# Designing a minibinder against the cysteine metabolism repressor

Target, the cysteine metabolism repressor: MKVSTKGRYALRLMVDLGVNGGEDKYISLKDISARQNISIKYLEQIVTPLHRAGLVRSVRGAQGGYRLSRKADKYTAGEILRAIEGSFAPIACLETPENECERYHDCATVGFWEGMYKVISDYVDSVSLKQLIDEHMSRQCPGCQEK

Starting binder: DLFRRFRETRARRFRNSALQDEAFEEYQALVRREGETEELDDAFEARTEPLEAELERIDAELADLRRRIRAARAA

Computed backbone of the complex, before any changes:
Amino acid sequence: MKVSTKGRYALRLMVDLGVNGGEDKYISLKDISARQNISIKYLEQIVTPLHRAGLVRSVRGAQGGYRLSRKADKYTAGEILRAIEGSFAPIACLETPENECERYHDCATVGFWEGMYKVISDYVDSVSLKQLIDEHMSRQCPGCQEK
Amino acid sequence: DLFRRFRETRARRFRNSALQDEAFEEYQALVRREGETEELDDAFEARTEPLEAELERIDAELADLRRRIRAARAA
């Protein structure tokens, strides 16, 4: 299953907000654009679904921008990606809560797809935004990461 | 029938995402070669605006179909 370019940049945007402002400071799209080398027009397309999902807060005006809605350790990578991608289910049968697919019992490979869906979901839901931020910071300064 | 429509609408969402990625990749290549300009930004917006509108309609349709499938099973 391929993660879209928007999905990849949504994670980068959320890390950028966490590093540079967290819950405390609104960060303009101009600042993010300069740091990430991404056009403001594209960032607007990425931030809109994140805002709609309640993952960021915004304020308008010359001093406006975006900030995290909550602490970085209260986000999962999965919920950020779902705001963009909708679903990680490899086949449509797995997107209904009660396996409403009429072919469920006749599909020779459904168990394989269920296993894949579980592994993917468990992984993305096990990674917090704080972990992504911490890993980012450690790569920039290996000796600066404190426990 | 409802599930077939759900599967087909889901496939449309994947195609929409691929078209948006293609639009962005082509735009970035032009910006790298020529620098960002108002003309390039406007062309990118013109290309992606209908795709964003379609995506919103697709997501609304998926939500409606999911609700209707659940209701049909409960009956």

All structures and outcomes described here were computed, and none was measured by experiment.

## Contacts along the binder's two helices

The first candidate was Arg10Trp/Arg73His. Arg10, in the binder's first helix, hydrogen-bonded to the backbone of target Ala89, lay against Ile91 and Ala92, and formed a salt bridge with Glu95. Binder Arg73, in the second helix, only grazed target Glu98. The changes left the binder weaker in prediction than the starting design. Trp10 covered the same patch without the polar bonds, and His73 met target Asn99. Tryptophan's bulk probably could not replace arginine's charge and hydrogen bonding, though neither change was tested alone.

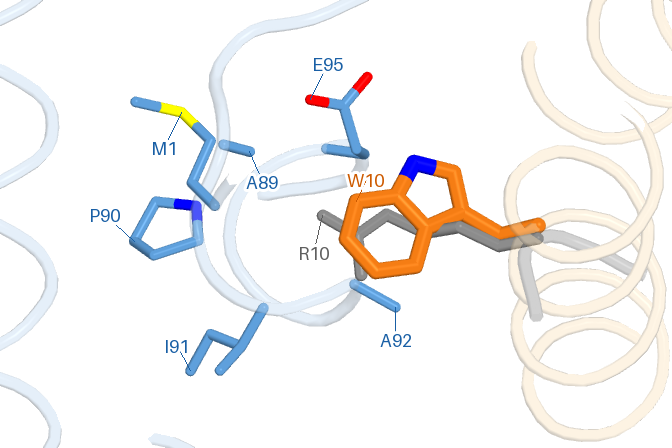
Arg10Trp near target Ala89, Ile91, Ala92 and Glu95, with the old side chain gray, the new one orange and target residues blue. The close-ups each come from a single predicted structure, whose polar contacts are dashed; the text counts only contacts that most of the models share.

Glu52Ile replaced a second-helix glutamate that formed a salt bridge with target Lys6 and touched Gln45. Scored against the target, it showed a predicted gain in affinity and became the current lead. Ile52 gave up the salt bridge but stayed against target Gln45, which binder Phe44 now also reached. Binder Arg73 gained contact with target Pro97 and Asn99, while binder Asp21 lost a hydrogen bond to target Thr5. Nonpolar packing seemed to suit position 52 better than a charge pair.

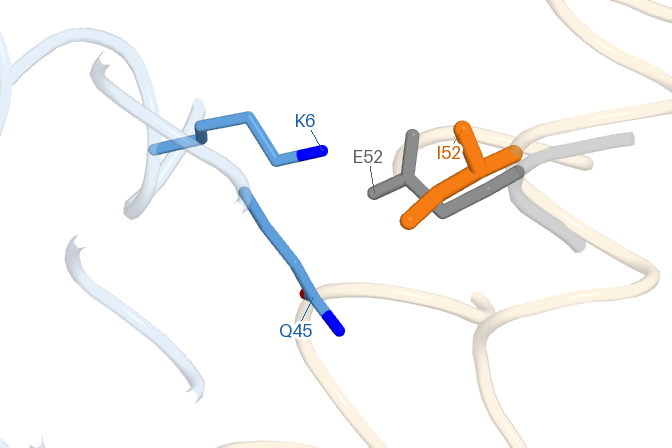
Glu52Ile beside target Lys6 and Gln45.

Asp21His/Phe44Leu altered both helices. Asp21, in the first, sat against target Ser4 and Thr5 and hydrogen-bonded to the Thr5 backbone; Phe44, in the second, rested on target Tyr42 and Gln45. Binding was expected to be far weaker than the current lead's. The binder could not be placed reliably on the target, so there were no new contacts to explain the loss.

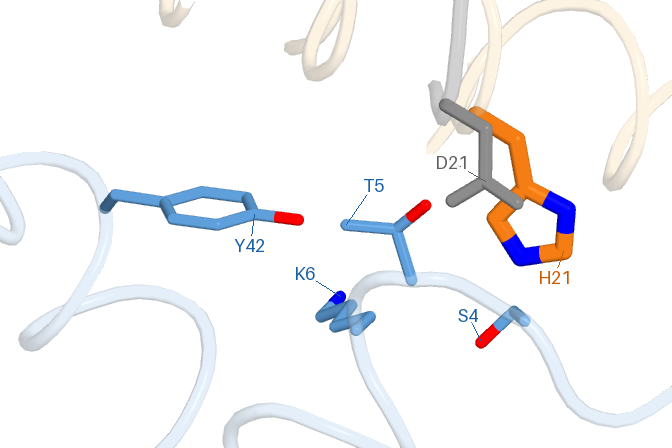
Asp21His with target Ser4, Thr5, Lys6 and Tyr42.

Glu45Leu/Glu56Asp changed two second-helix glutamates, salt-bridged to target Lys41 and Arg52 respectively. Its modelled binding was judged better, and both changes joined Ile52 in the current lead. Asp56 kept its salt bridge, while Leu45 and binder Phe44 now packed against target Lys41. Lysine has a long hydrocarbon stem, and covering it may have been worth more than pairing with its charge, although the shorter acid at position 56 could also have contributed.

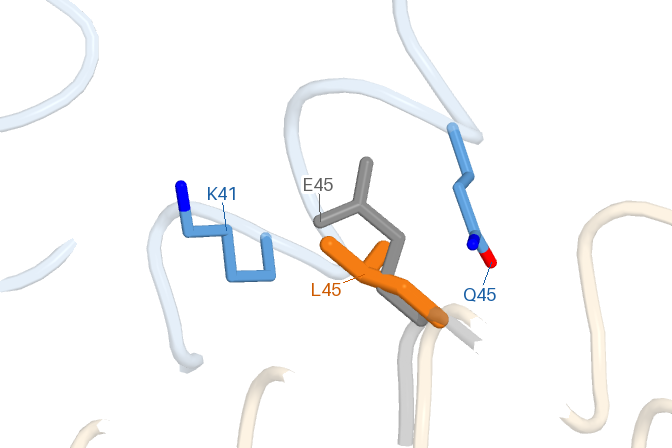
Glu45Leu beside target Lys41 and Gln45.

## Charged and aromatic side chains facing the target

Arg10Ile/Asp21Tyr replaced the binder residues that hydrogen-bonded to the target backbone at Ala89 and Thr5. It produced a far weaker predicted binder, with no dependable bound arrangement. Removing both polar attachments was a plausible cause, but their shares could not be separated.

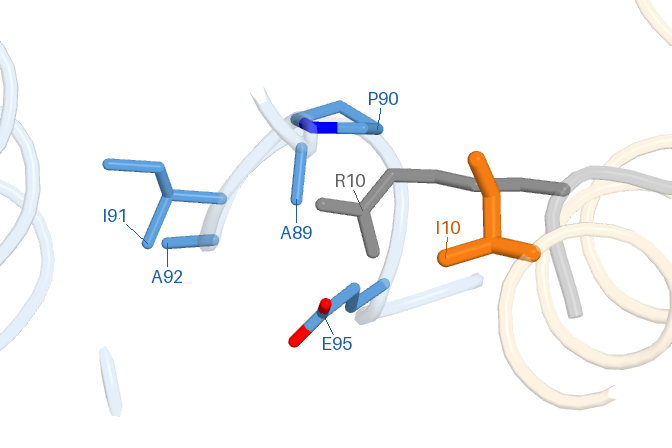
Arg10Ile with target Ala89, Ile91, Ala92 and Glu95.

In Phe44Asn/Arg66Lys, the old phenylalanine lay across target Lys41, Tyr42 and Gln45, and the old arginine, further along the second helix, paired with target Glu95. The computed result was a large loss in affinity. Lys66 preserved the salt bridge, whereas Asn44 made no lasting contact. This pointed to position 44, where a small polar amide would struggle to replace a broad nonpolar ring, though the change was not isolated.

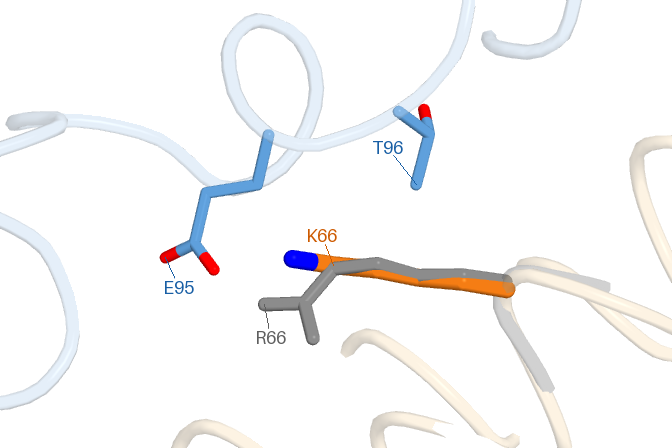
Arg66Lys beside target Glu95 and Thr96.

Arg7Met/Glu25Lys lay in the first helix, where Arg7 rested on target Ala92 and Glu25 brushed target Thr5. Expected binding was weaker than the current lead's. Met7 scarcely reached that alanine, and Lys25 remained peripheral. Binder Gln28 also lost its hydrogen bond to the backbone of target Asn37, and binder Phe44 left target Lys41. Either the looser packing or the charge reversal could have been responsible.

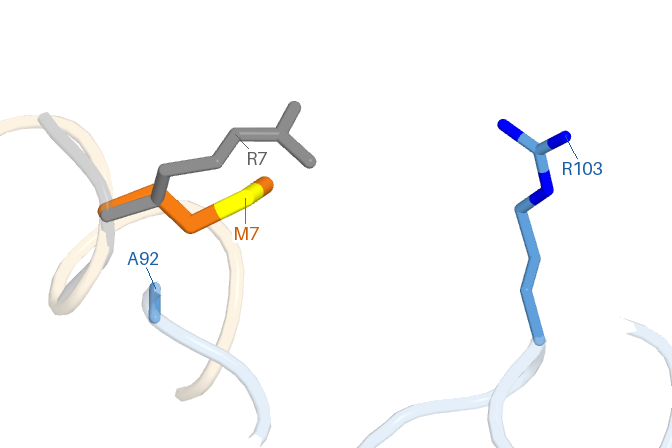
Arg7Met near target Ala92 and Arg103.

Arg10Asn/Tyr27Thr changed the arginine spanning target Ala89, Ile91, Ala92 and Glu95, along with a first-helix tyrosine hydrogen-bonded to target Ser39. Against the current lead, its predicted binding was judged worse. Asn10 only skimmed target Glu95, and Thr27 had no steady partner. Binder Phe3 lost target Ala92, while Glu36, in the binder's loop, met target Ser39. Both replacements were probably too short to reproduce the original bonds.

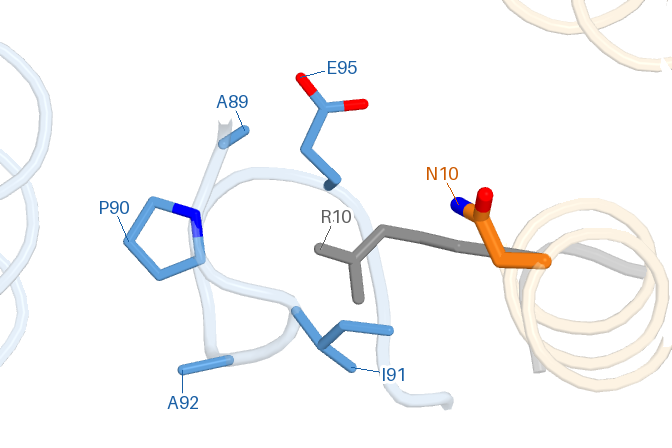
Arg10Asn with target Ala89, Ile91, Ala92 and Glu95.

## The middle of the first helix and its neighbours

Phe14Gln replaced a first-helix residue that had no persistent contact with the target. The change left the binder about equally good in prediction and was not carried forward. Gln14 found no partner either, suggesting that this position contributed little to the interface.

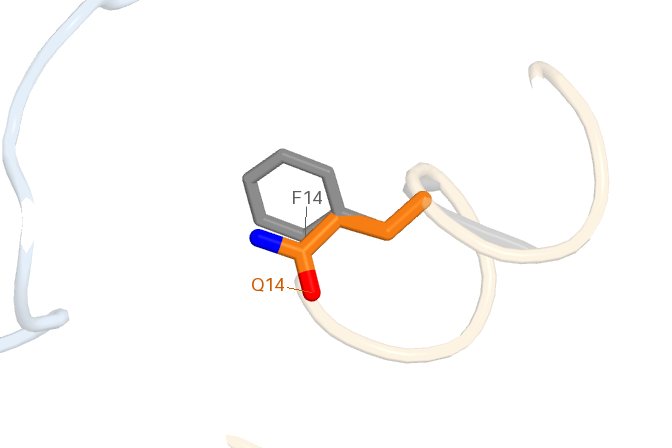
Phe14Gln, with no target residue near enough to be drawn.

Phe24Leu exchanged a first-helix ring that lay against target Thr5, Tyr9 and Tyr42. Scoring predicted a loss in affinity. Leu24 touched the same residues, but the links from binder Gln28 to target Asn37 and from binder Phe44 to target Lys41 disappeared. The local contacts did not explain the result; leucine's branched shape may have shifted how the helices sat.

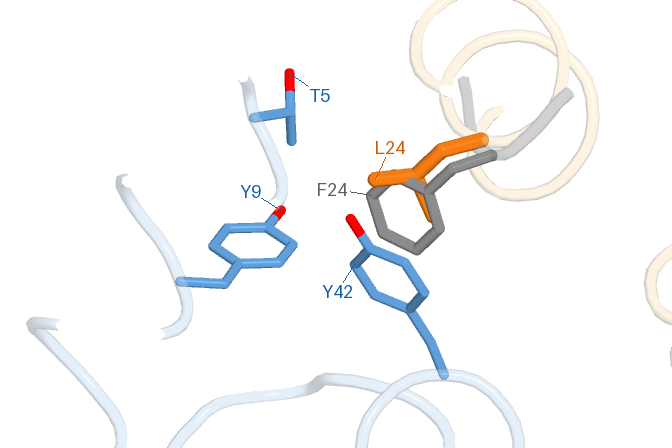
Phe24Leu among target Thr5, Tyr9 and Tyr42.

Ser17His/Asp41Glu changed a first-helix serine that just reached target Ser4 and a second-helix aspartate lying against target Lys41. This candidate was expected to bind more weakly than the current lead. His17 packed against target Ser4 and Ile84 and hydrogen-bonded to the Ile84 backbone, while binder Glu41 stayed on the lysine. However, binder Tyr27 and Gln28 lost their hydrogen bonds to target Ser39 and Asn37, and contacts near the binder's C terminus rearranged. The new attachment may have come at the expense of more useful ones.

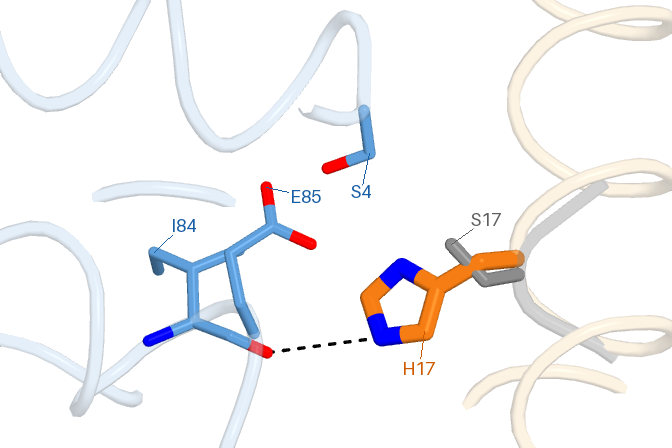
Ser17His beside target Ser4, Ile84 and Glu85.

Gln20Arg/Phe44Trp replaced a first-helix glutamine hydrogen-bonded to target Lys6 and the ring covering target Lys41, Tyr42 and Gln45. Its computed binding was judged far worse. No trustworthy complex emerged, so any explanation was conjecture: arginine might have been repelled by target Lys6, or tryptophan might have been too large for its site.

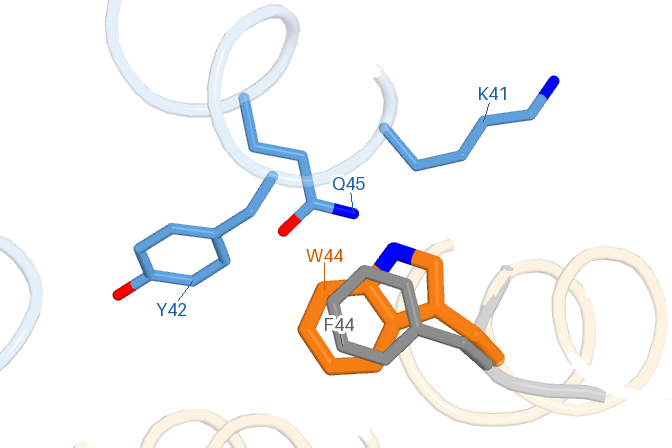
Phe44Trp with target Lys41, Tyr42 and Gln45.

## The ends of the interface

Tyr27Arg changed only the tyrosine that leaned on target Ser39 and hydrogen-bonded to it. It made the binder weaker in the model. Arg27 hardly met the serine, and binder Gln28 and Phe44 lost their respective contacts with target Asn37 and Lys41. A rigid ring bearing a polar group probably suited this spot better than a flexible, positive side chain near target Lys41.

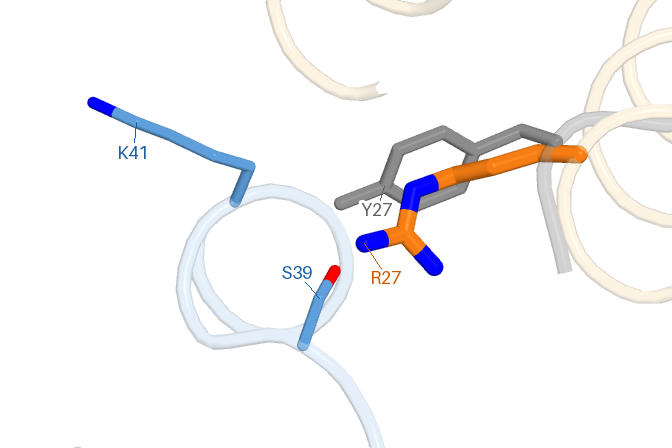
Tyr27Arg near target Ser39 and Lys41.

Arg73Asn lay near the binder's C terminus, where the current lead's arginine formed a salt bridge with target Glu100. The candidate showed essentially no change in predicted affinity and was not kept. Asn73 still touched that glutamate without the charge pair, and binder Ile69 gained contact with target Thr96. The salt bridge seemed dispensable, as is common at interface edges, where water competes for charged groups.

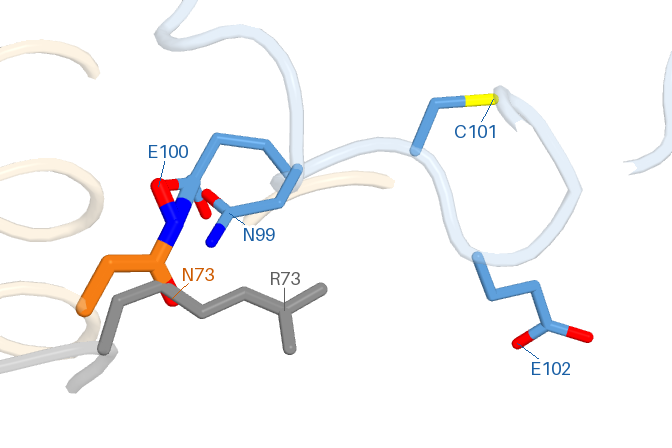
Arg73Asn beside target Asn99, Glu100, Cys101 and Glu102.

## Hydrogen bonds to the target's backbone

Asp21Thr/Ile52Gln replaced the aspartate bonded to the backbone of target Thr5 and the isoleucine against target Gln45. Binding was expected to fall far below the current lead's. Thr21 touched target Thr5 but lost the backbone bond and the contact with Ser4. Binder Gln52 traded its packing for a hydrogen bond to target Lys6, and binder Gln28 switched from target Asn37 to Tyr9. Aspartate is well suited to accepting backbone hydrogen bonds at the start of a helix, where target Thr5 sat, so its removal probably mattered, as may the return of polarity at position 52.

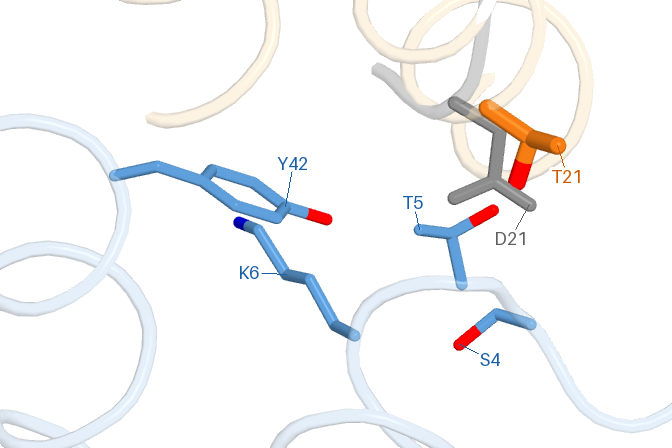
Asp21Thr with target Ser4, Thr5, Lys6 and Tyr42.

Arg13Val/Asp21Leu changed the same aspartate and a first-helix arginine that hydrogen-bonded to the backbone of target Ile84 and Glu85. Its modelled binding was judged far worse than the current lead's, and its position on the target was uncertain. Neither new side chain could form hydrogen bonds, which offered a likely reason without showing which change cost more.

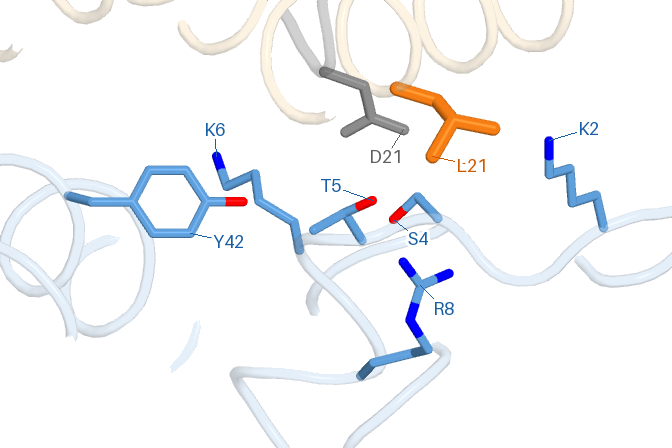
Asp21Leu near target Ser4, Thr5, Lys6 and Arg8.

Arg13Gln/Ile69His replaced that backbone-binding arginine together with a second-helix isoleucine resting on target Glu100. The pair left a far weaker binder in prediction. His69 kept its partner, but Gln13 made no stable contact. Binder Arg10 also lost target Ala89 and Ile91, and binder Phe6 lost target Ala92. This suggested, without isolating the effect, that Arg13's long, positive side chain held the end of a target helix and steadied the neighbouring contacts.

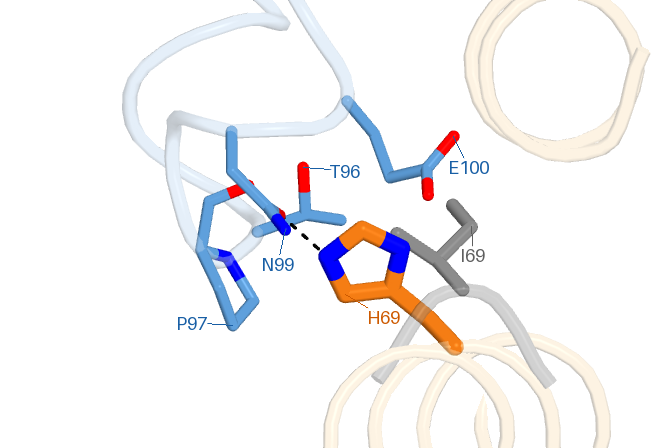
Ile69His beside target Thr96, Pro97, Asn99 and Glu100.

## Aromatic positions along the first helix

Phe6Tyr/Ile52Glu added a hydroxyl to the ring lying against target Ala92, Glu95 and Thr96, and returned the isoleucine on target Gln45 to glutamate. The calculation gave a large loss in predicted affinity. Tyr6 hydrogen-bonded to target Glu95 but left Ala92, and binder Glu52 regained its salt bridge to target Lys6. Although binder Asp21 gained polar contacts, binder Arg7 lost target Ala92 and binder Arg66 lost its salt bridge to target Glu95. The reversal probably surrendered the earlier gain, and the hydroxyl may have disturbed its neighbours.

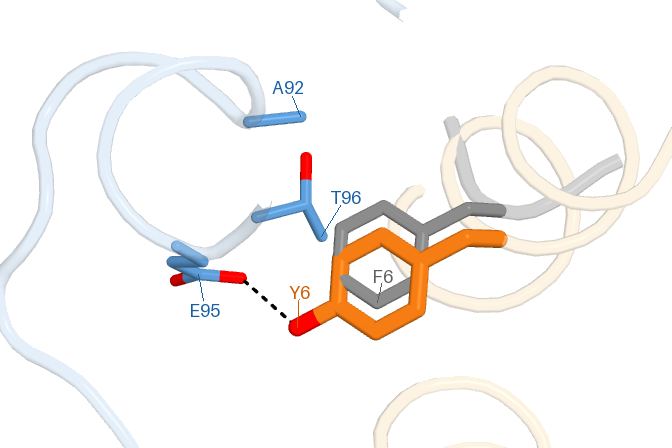
Phe6Tyr with target Ala92, Glu95 and Thr96.

Phe24Ala/Tyr27His changed the ring against target Thr5, Tyr9 and Tyr42 and the ring bonded to target Ser39. Binding was expected to be stronger than the current lead's, and both changes were kept. Ala24 touched only target Tyr42, while His27 preserved both the packing and the hydrogen bond at target Ser39. Binder Gln28 now lay against target Ile38 and hydrogen-bonded to the backbone and side chain of Ser39. The smaller residues may have let the helix settle closer to this target loop, which leucine at position 24 had not achieved, but neither change could be credited alone.

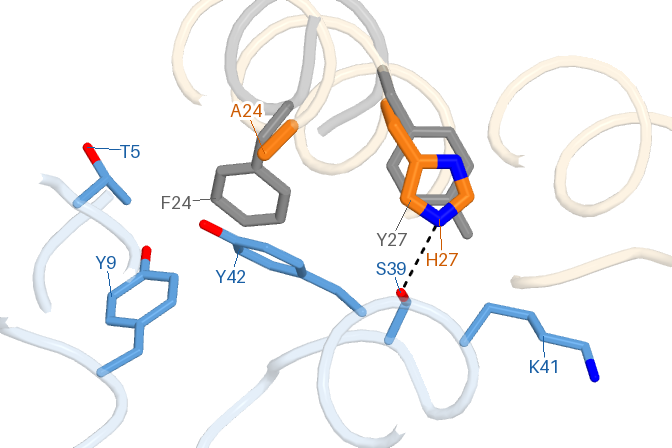
Phe24Ala/Tyr27His with target Thr5, Tyr9, Ser39, Lys41 and Tyr42.

## The interface as a whole

The best design carried Phe24Ala/Tyr27His/Glu45Leu/Glu52Ile/Glu56Asp and was predicted to bind far better than the starting binder.

Its sequence: DLFRRFRETRARRFRNSALQDEAAEEHQALVRREGETEELDDAFLARTEPLIAELDRIDAELADLRRRIRAARAA

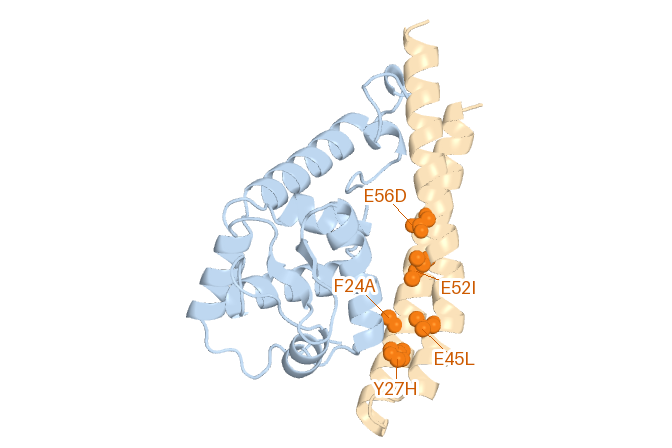
The final complex, with the target pale blue, the binder pale orange and side chains that differ from the start as orange spheres.

The predictions favored charged binder side chains that reached the target's backbone: Arg10 at target Ala89, Arg13 at target Ile84 and Glu85, and Asp21 at target Thr5. They also favored phenylalanine at binder position 44, over target Lys41, Tyr42 and Gln45, and more tentatively at position 6, against target Ala92. Every candidate that replaced one of these fared worse, although each also carried a second change.

Along the binder's second helix, they favored nonpolar packing over some salt bridges, most clearly with Ile52 on target Gln45, and also with Leu45 on target Lys41 when accompanied by binder Asp56. Near target Ser39, they favored a hydrogen-bonding ring at binder position 27, best of all histidine combined with alanine at 24, where binder Gln28 engaged the target loop more fully. Binder positions 14 and 73 tolerated neutral amides.

The predictions argued against shortening the backbone-binding arginines, making them or Asp21 nonpolar, resizing Phe44, and placing leucine at 24, arginine at 27 or a polar residue at 52. A new hydrogen bond was no assurance of better predicted binding when it came with the loss of contacts elsewhere.